User: The target is a clan AA aspartic protease from Thermoproteota.

Target sequence: MSRRSKLRLRYRYEMNGINGEGEQIPDIPVVYLVLESQRARARGPAVVDTGFDGGVYPNIQVVRILKGMRPEKIKNLDHPLYGLVPCEVFRVKASLLDPSSKREVPLGLVNVYTPVEPEFLADEVLIGREVLNKLRLELDGEWVVVECSHARIEE

Starting binder: KKNKFEILVSDDVAVNLVPVEKDGKKKVAARVTNYSTGKAIEVILTKKNFDKQFKELEEKVKKLVKDEEVAAKVLEIALELFKKVQRQPRVSQ

Predicted complex (target, then binder):
């Protein structure tokens, strides 16, 4: 069983800067994603956001790789700050990127919730519960440790 | 510090555009990395001085990336991303 269950990845929390009062903003938990369309690939950190009930919430780099794709549907996303945000939903091939080996661990197709209105795009890419719920996560303030269940990812 | 998500133009060359705050003003940084050499460049882009700044980016990308097709694609993507950033009112707010 150890070979089947040894998809373990580690990501250091990222520094999140200093606020206007000189206080250090708490470090932020991330994983590294690769998102792939027929024409393009994008990669980088995605903020672990257990409050987001979708798959991936994009920034402009992610939106760029969706160019030429057809959305699967339009769905309103209930955003905590903006209220209802209409989104085009795209099915996109995703992988977790191992920062040490550069190996890509497949996640299959994920939903990217792309706001119709560009003012609602994030500066950082978010990963939400549609993906996170398929993973075993350990968050300790310094490291995000991801263990992947083979059977749950393939669903 | 922010927005390290990048588009791979080739196996070794990536580009992103990120909002930055410089000289007390919000601007856009075009970043291009060549992983085969470990070198990277950054050029600040603004609407006001775009022609001069994009020409600077062009010159730096041509030095960073020897494959002319990859360099041209980097510049194409950078232009497309800059136009999209200009349509986002919150970036420069």
């Amino acid at each position: 069983m150890s070979r089947r269950s040894k998809l373990r990845l580690r990501y250091r929390y990222e520094m999140n800067g200093i606020n206007g009062e000189g206080e250090q903003i708490p470090d932020i938990p991330v994983v590294y994603l690769v998102l792939e369309s027929q024409r393009a690939r994008a990669r980088g950190p995605a903020v672990v956001d257990t409050g987001f009930d979708g798959g991936v919430y994009p920034n402009i780099q992610v939106v760029r790789i969706l160019k030429g794709m057809r959305p699967e549907k339009i769905k309103n996303l209930d955003h905590p700050l903006y209220g209802l945000v209409p989104c085009e939903v795209f099915r996109v091939k995703a992988s977790l990127l191992d920062p040490s080996s550069k190996r890509e661990v497949p996640l299959g197709l994920v939903n990217v919730y792309t706001p119709v209105e560009p003012e609602f795009l994030a500066d950082e890419v978010l990963i939400g519960r549609e993906v996170l719920n398929k993973l075993r996560l350990e968050l300790d303030g310094e490291w995000v440790v991801v263990e992947c269940s083979h059977a749950r990812i393939e669903e | 510090k922010k927005n390290k998500f990048e588009i791979l133009v080739s196996d070794d060359v990536a580009v992103n555009l990120v909002p930055v705050e410089k000289d007390g003003k919000k601007k856009v940084a075009a970043r291009v990395t060549n992983y085969s050499t470990g070198k990277a460049i950054e050029v600040i882009l603004t609407k006001k001085n775009f022609d001069k700044q994009f020409k600077e980016l062009e010159e730096k990308v041509k030095k960073l990336v020897k494959d002319e097709e990859v360099a041209a694609k980097v510049l194409e993507i950078a232009l497309e991303l800059f136009k999209k950033v200009q349509r986002q009112p919150r970036v420069s707010q």

None of these binders has been made or tested, so all structures and binding effects are predictions.

Does the binder attach better after the change K84L?

Model: Yes, it is predicted to attach better. Binder K84 rests against target I60, while leucine reaches both I60 and V63, and binder L17 also settles against I60. A nonpolar side chain probably suits this hydrophobic patch of helix better than a charged one. This design becomes the reference.

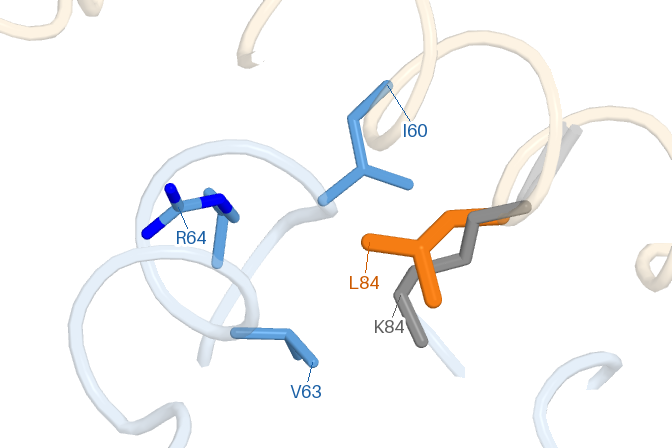
K84L beside target I60, V63 and R64, with the old side chain gray, the new one orange and target residues blue. In every panel, a dashed line is a polar contact in that particular model; the description keeps to bonds found in a majority of the models.

User: Is V91G a gain, a loss or neutral for binding?

Model: Neutral, by prediction. Neither valine nor glycine at this loop position makes lasting contact with the target. The reference stays.

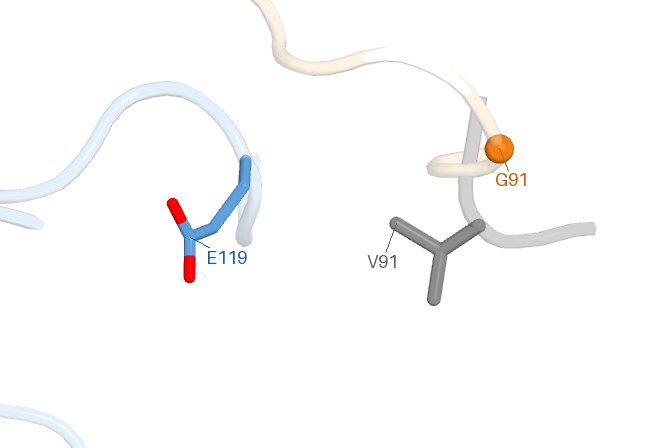
V91G, shown with target E119.

User: What would you expect I7Y+Q88F to do to binding strength?

Model: Probably weaken it greatly. In the binder's first strand, I7 lies against target Q61, R64 and I65. Tyrosine adds contacts with target A40 and A42 and hydrogen bonds to the backbone of Q61 and I65. Replacing binder loop residue Q88 costs a hydrogen bond to target P118's backbone and contact with L121. Binder L17 and L81 also lose target I60. The larger tyrosine may displace its neighbours, but either change could be responsible.

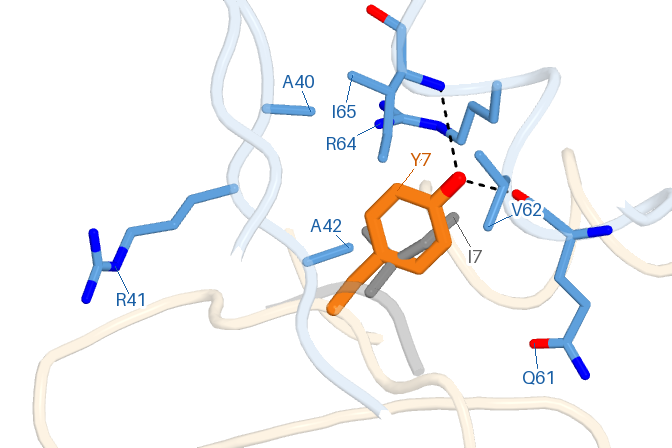
I7Y among target A40, A42, Q61, R64 and I65.

User: Is I7T+Y35I favourable for binding?

Model: No, it is predicted to be highly unfavourable. Threonine only grazes target R41, A42, Q61 and R64, giving up isoleucine's close packing. Binder position 35 just brushes target R43 before and after. New polar contacts from binder K2 and N3 apparently cannot compensate. Lost hydrophobic bulk at position 7 is a plausible cause, though neither change is isolated.

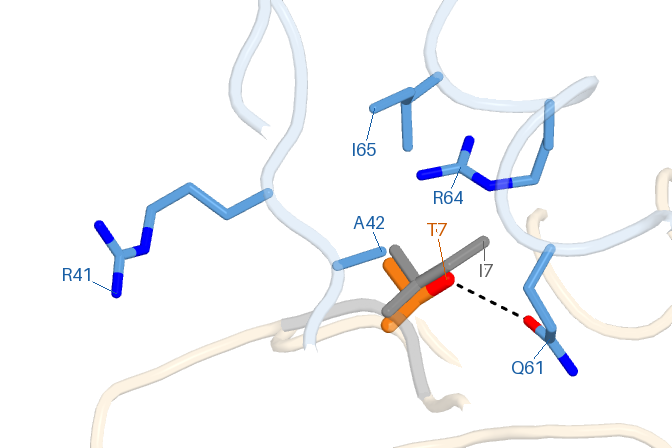
I7T with target R41, A42, Q61, R64 and I65.

User: Does E80R make the binder attach better?

Model: No, it is predicted to attach far less well. E80, in the binder's second helix, forms salt bridges with target R64 and K67. Arginine still touches R64 but puts a positive charge beside both, probably turning attraction into repulsion.

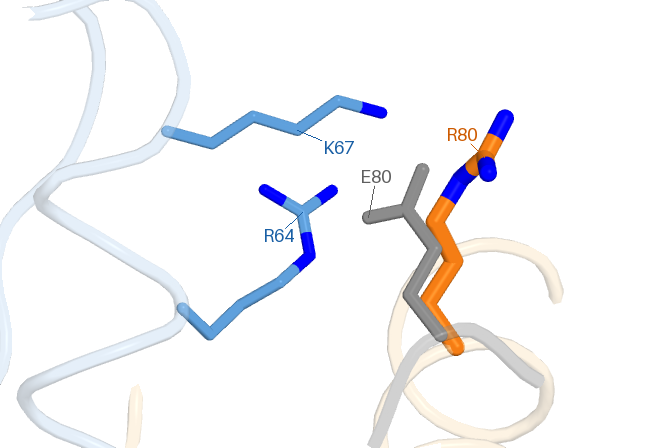
E80R beside target R64 and K67.

User: How would you label L8A+I77L: gain, loss or neutral?

Model: A large predicted loss. Binder L8 pairs its backbone with target R41 and lies against R41 and R43. Alanine keeps the hydrogen bond but loses the packing, while binder position 77 touches target R64 either way. Binder F5 also loses target L35. Leucine may matter because it covers the arginines' nonpolar stems, although I77L could share the blame.

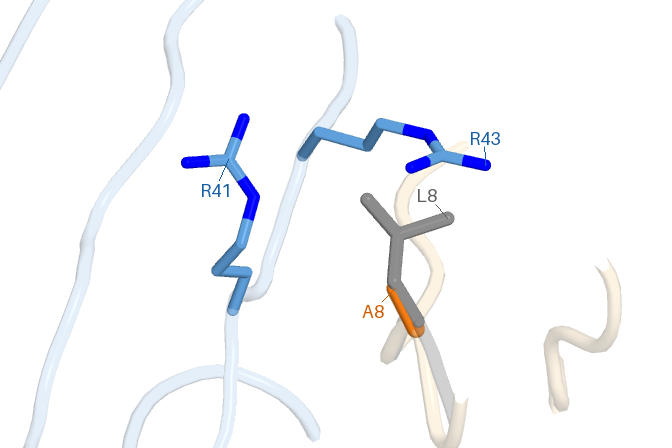
L8A beside target R41 and R43.

User: What should K73M do to binding, if anything?

Model: Probably nothing. Binder K73 sits in the second helix near the similarly charged target R64. Methionine removes that charge but finds no stable contact, suggesting the repulsion costs little. The reference still carries only K84L.

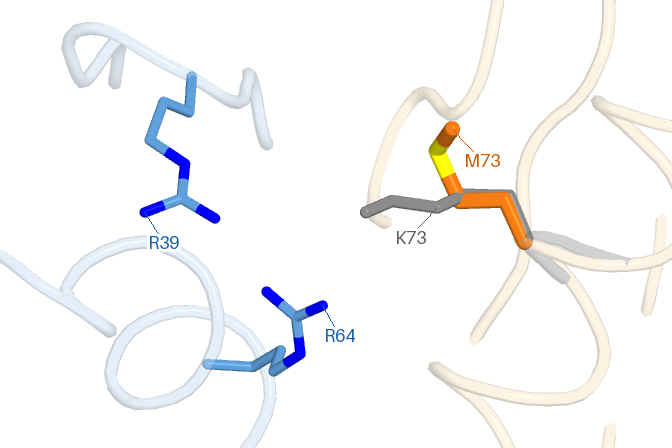
K73M with target R39 and R64.

User: Would L17I+L81W favour binding?

Model: No, the prediction is strongly unfavourable. In the binder's second strand, position 17 keeps its backbone hydrogen bond to target Q61 but loses I60. In the second helix, tryptophan touches target I60, Q61 and R64, as leucine does, yet binder I7 loses Q61 and I65. The bulky ring may wedge the surfaces apart, but the two effects cannot be separated.

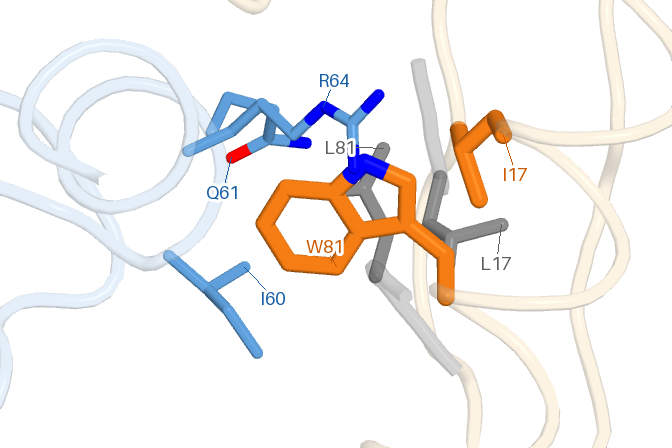
L17I+L81W with target I60, Q61 and R64.

User: With K1S, does the binder attach better than the reference?

Model: No, predicted binding is about as before. The binder's terminal lysine only skims target M15, N16 and E124. Serine makes a backbone hydrogen bond to target E14 and touches P45, while binder K2 meets target E124. These added contacts bring no evident benefit, and K1 stays.

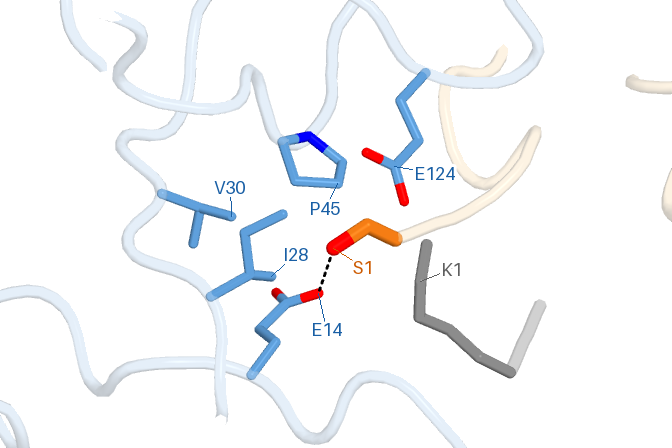
K1S with target E14, P45 and E124, the old binder overlaid on the new pose.

User: Gain, loss or neutral for K2R+N16A?

Model: A predicted gain. Binder loop residue K2 has no steady partner, whereas arginine forms salt bridges with target E14 and E124 and rests on M15. Binder position 16, in the second strand, touches target Q61 before and after. Binder N3 gains a hydrogen bond to target Y32, binder K4 a salt bridge to E124, and binder F5 a backbone hydrogen bond to Q61, though binder L84 loses I60. Arginine may anchor the loop to this acidic patch, but alanine could also contribute. Both changes join K84L in the reference.

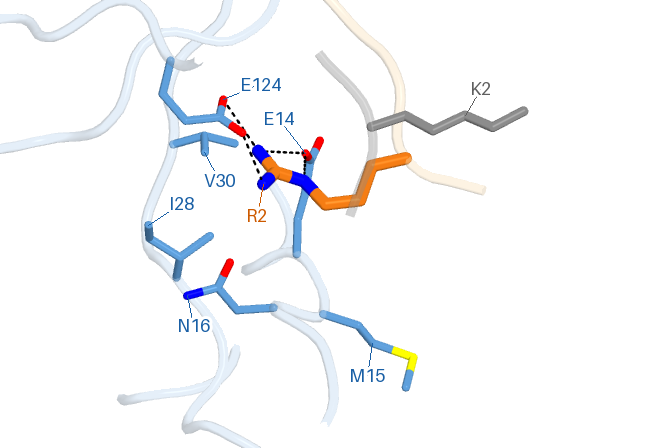
K2R with target E14, M15 and E124, the old binder overlaid on the new pose.

User: What effect on binding would you expect from N3P?

Model: Probably none. Binder N3 hydrogen bonds to target Y32 and lies against Y32 and P45. Proline keeps only the packing with Y32, so this loop's hydrogen bond there seems dispensable. The reference is unchanged.

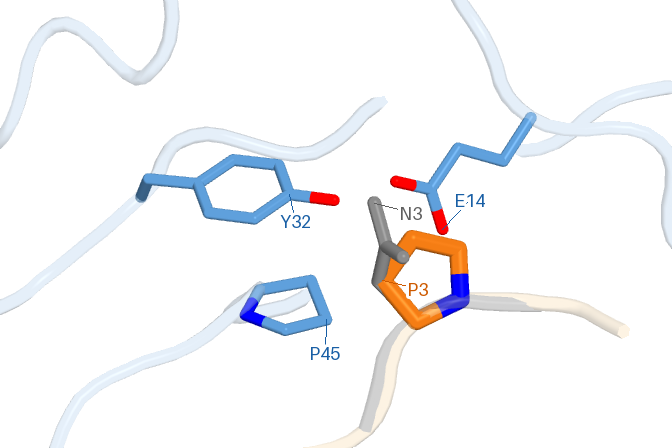
N3P with target E14, Y32 and P45.

User: Is F5Y+L81K a favourable pair of changes?

Model: No, it is predicted to be very unfavourable. In the reference, binder F5 nestles among target L33, L35, A42, P45, V62 and V125, and binder L81 covers target I60, Q61 and R64. The altered binder cannot be placed reliably, so its contacts are unknown. A hydroxyl in a hydrophobic pocket or a positive charge beside R64 could each be costly.

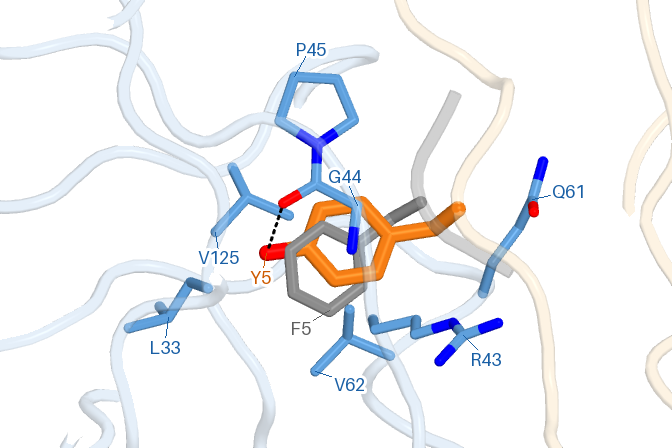
F5Y with target L33, P45, V62 and V125.

User: Does V91G improve attachment in the current reference?

Model: No, computed binding is about the same. Again, neither residue holds a contact with the target, and valine stays.

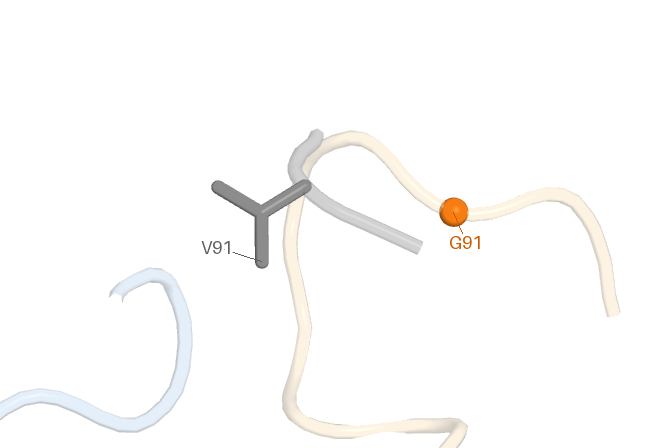
V91G with the old binder overlaid on the new pose and no target residue near enough to draw.

User: Which label fits A16P: gain, loss or neutral?

Model: Loss, predicted to be large. Binder A16 sits against target Q61, which proline hardly reaches. Binder F5 loses target L33 and its hydrogen bond to Q61, and binder L17 loses target I60. Proline lacks an amide hydrogen and restricts the backbone, so it probably distorts the strand.

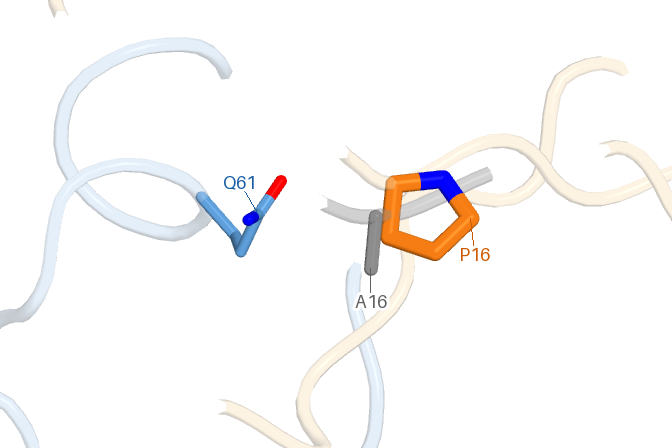
A16P beside target Q61.

User: How would you expect N3P+L17V to affect binding?

Model: Probably not at all. Proline again touches target Y32 without the hydrogen bond. Valine preserves leucine's contact with target I60 and backbone hydrogen bond to Q61, and binder L84 regains I60. Since N3P alone is neutral, valine appears tolerated. Neither change is kept.

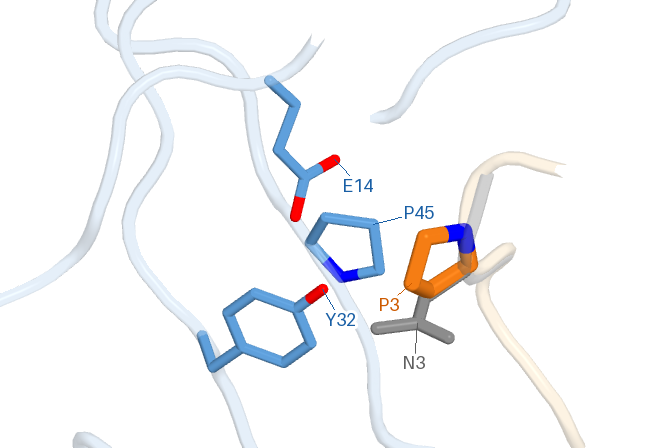
N3P in the N3P+L17V design, with target E14, Y32 and P45.

User: Which design is best overall, and what does this target want from a binder?

Model: The best predicted binder carries K2R+N16A+K84L: KRNKFEILVSDDVAVALVPVEKDGKKKVAARVTNYSTGKAIEVILTKKNFDKQFKELEEKVKKLVKDEEVAAKVLEIALELFKLVQRQPRVSQ

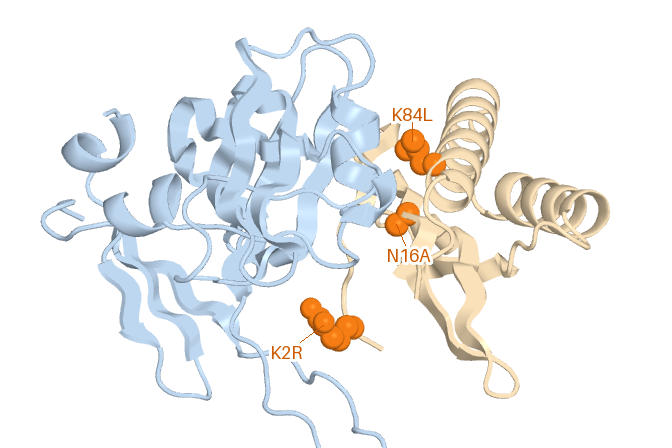
The final complex, with the target pale blue, the binder pale orange and side chains that differ from the start as orange spheres.

The predictions favour a hydrophobic centre: binder F5 in the pocket around target L33, V62 and V125, with binder I7, L17 and L81 against the target helix spanning I60 to I65. Leucine is preferred to lysine at binder position 84. Alongside, binder E6 and L8 pair their backbones with target R43 and R41.

They also favour complementary charges: glutamate at binder position 80 facing target R64 and K67, and arginine at position 2 facing target E14 and E124, the latter supported only together with alanine at 16. Binder positions 1, 3, 73 and 91 tolerate the changes tried.

They argue against a positive charge at binder position 80 and proline at 16. Less certainly, because these changes come in pairs, they disfavour tyrosine at 5, tyrosine or threonine at 7, alanine at 8, and tryptophan or lysine at 81.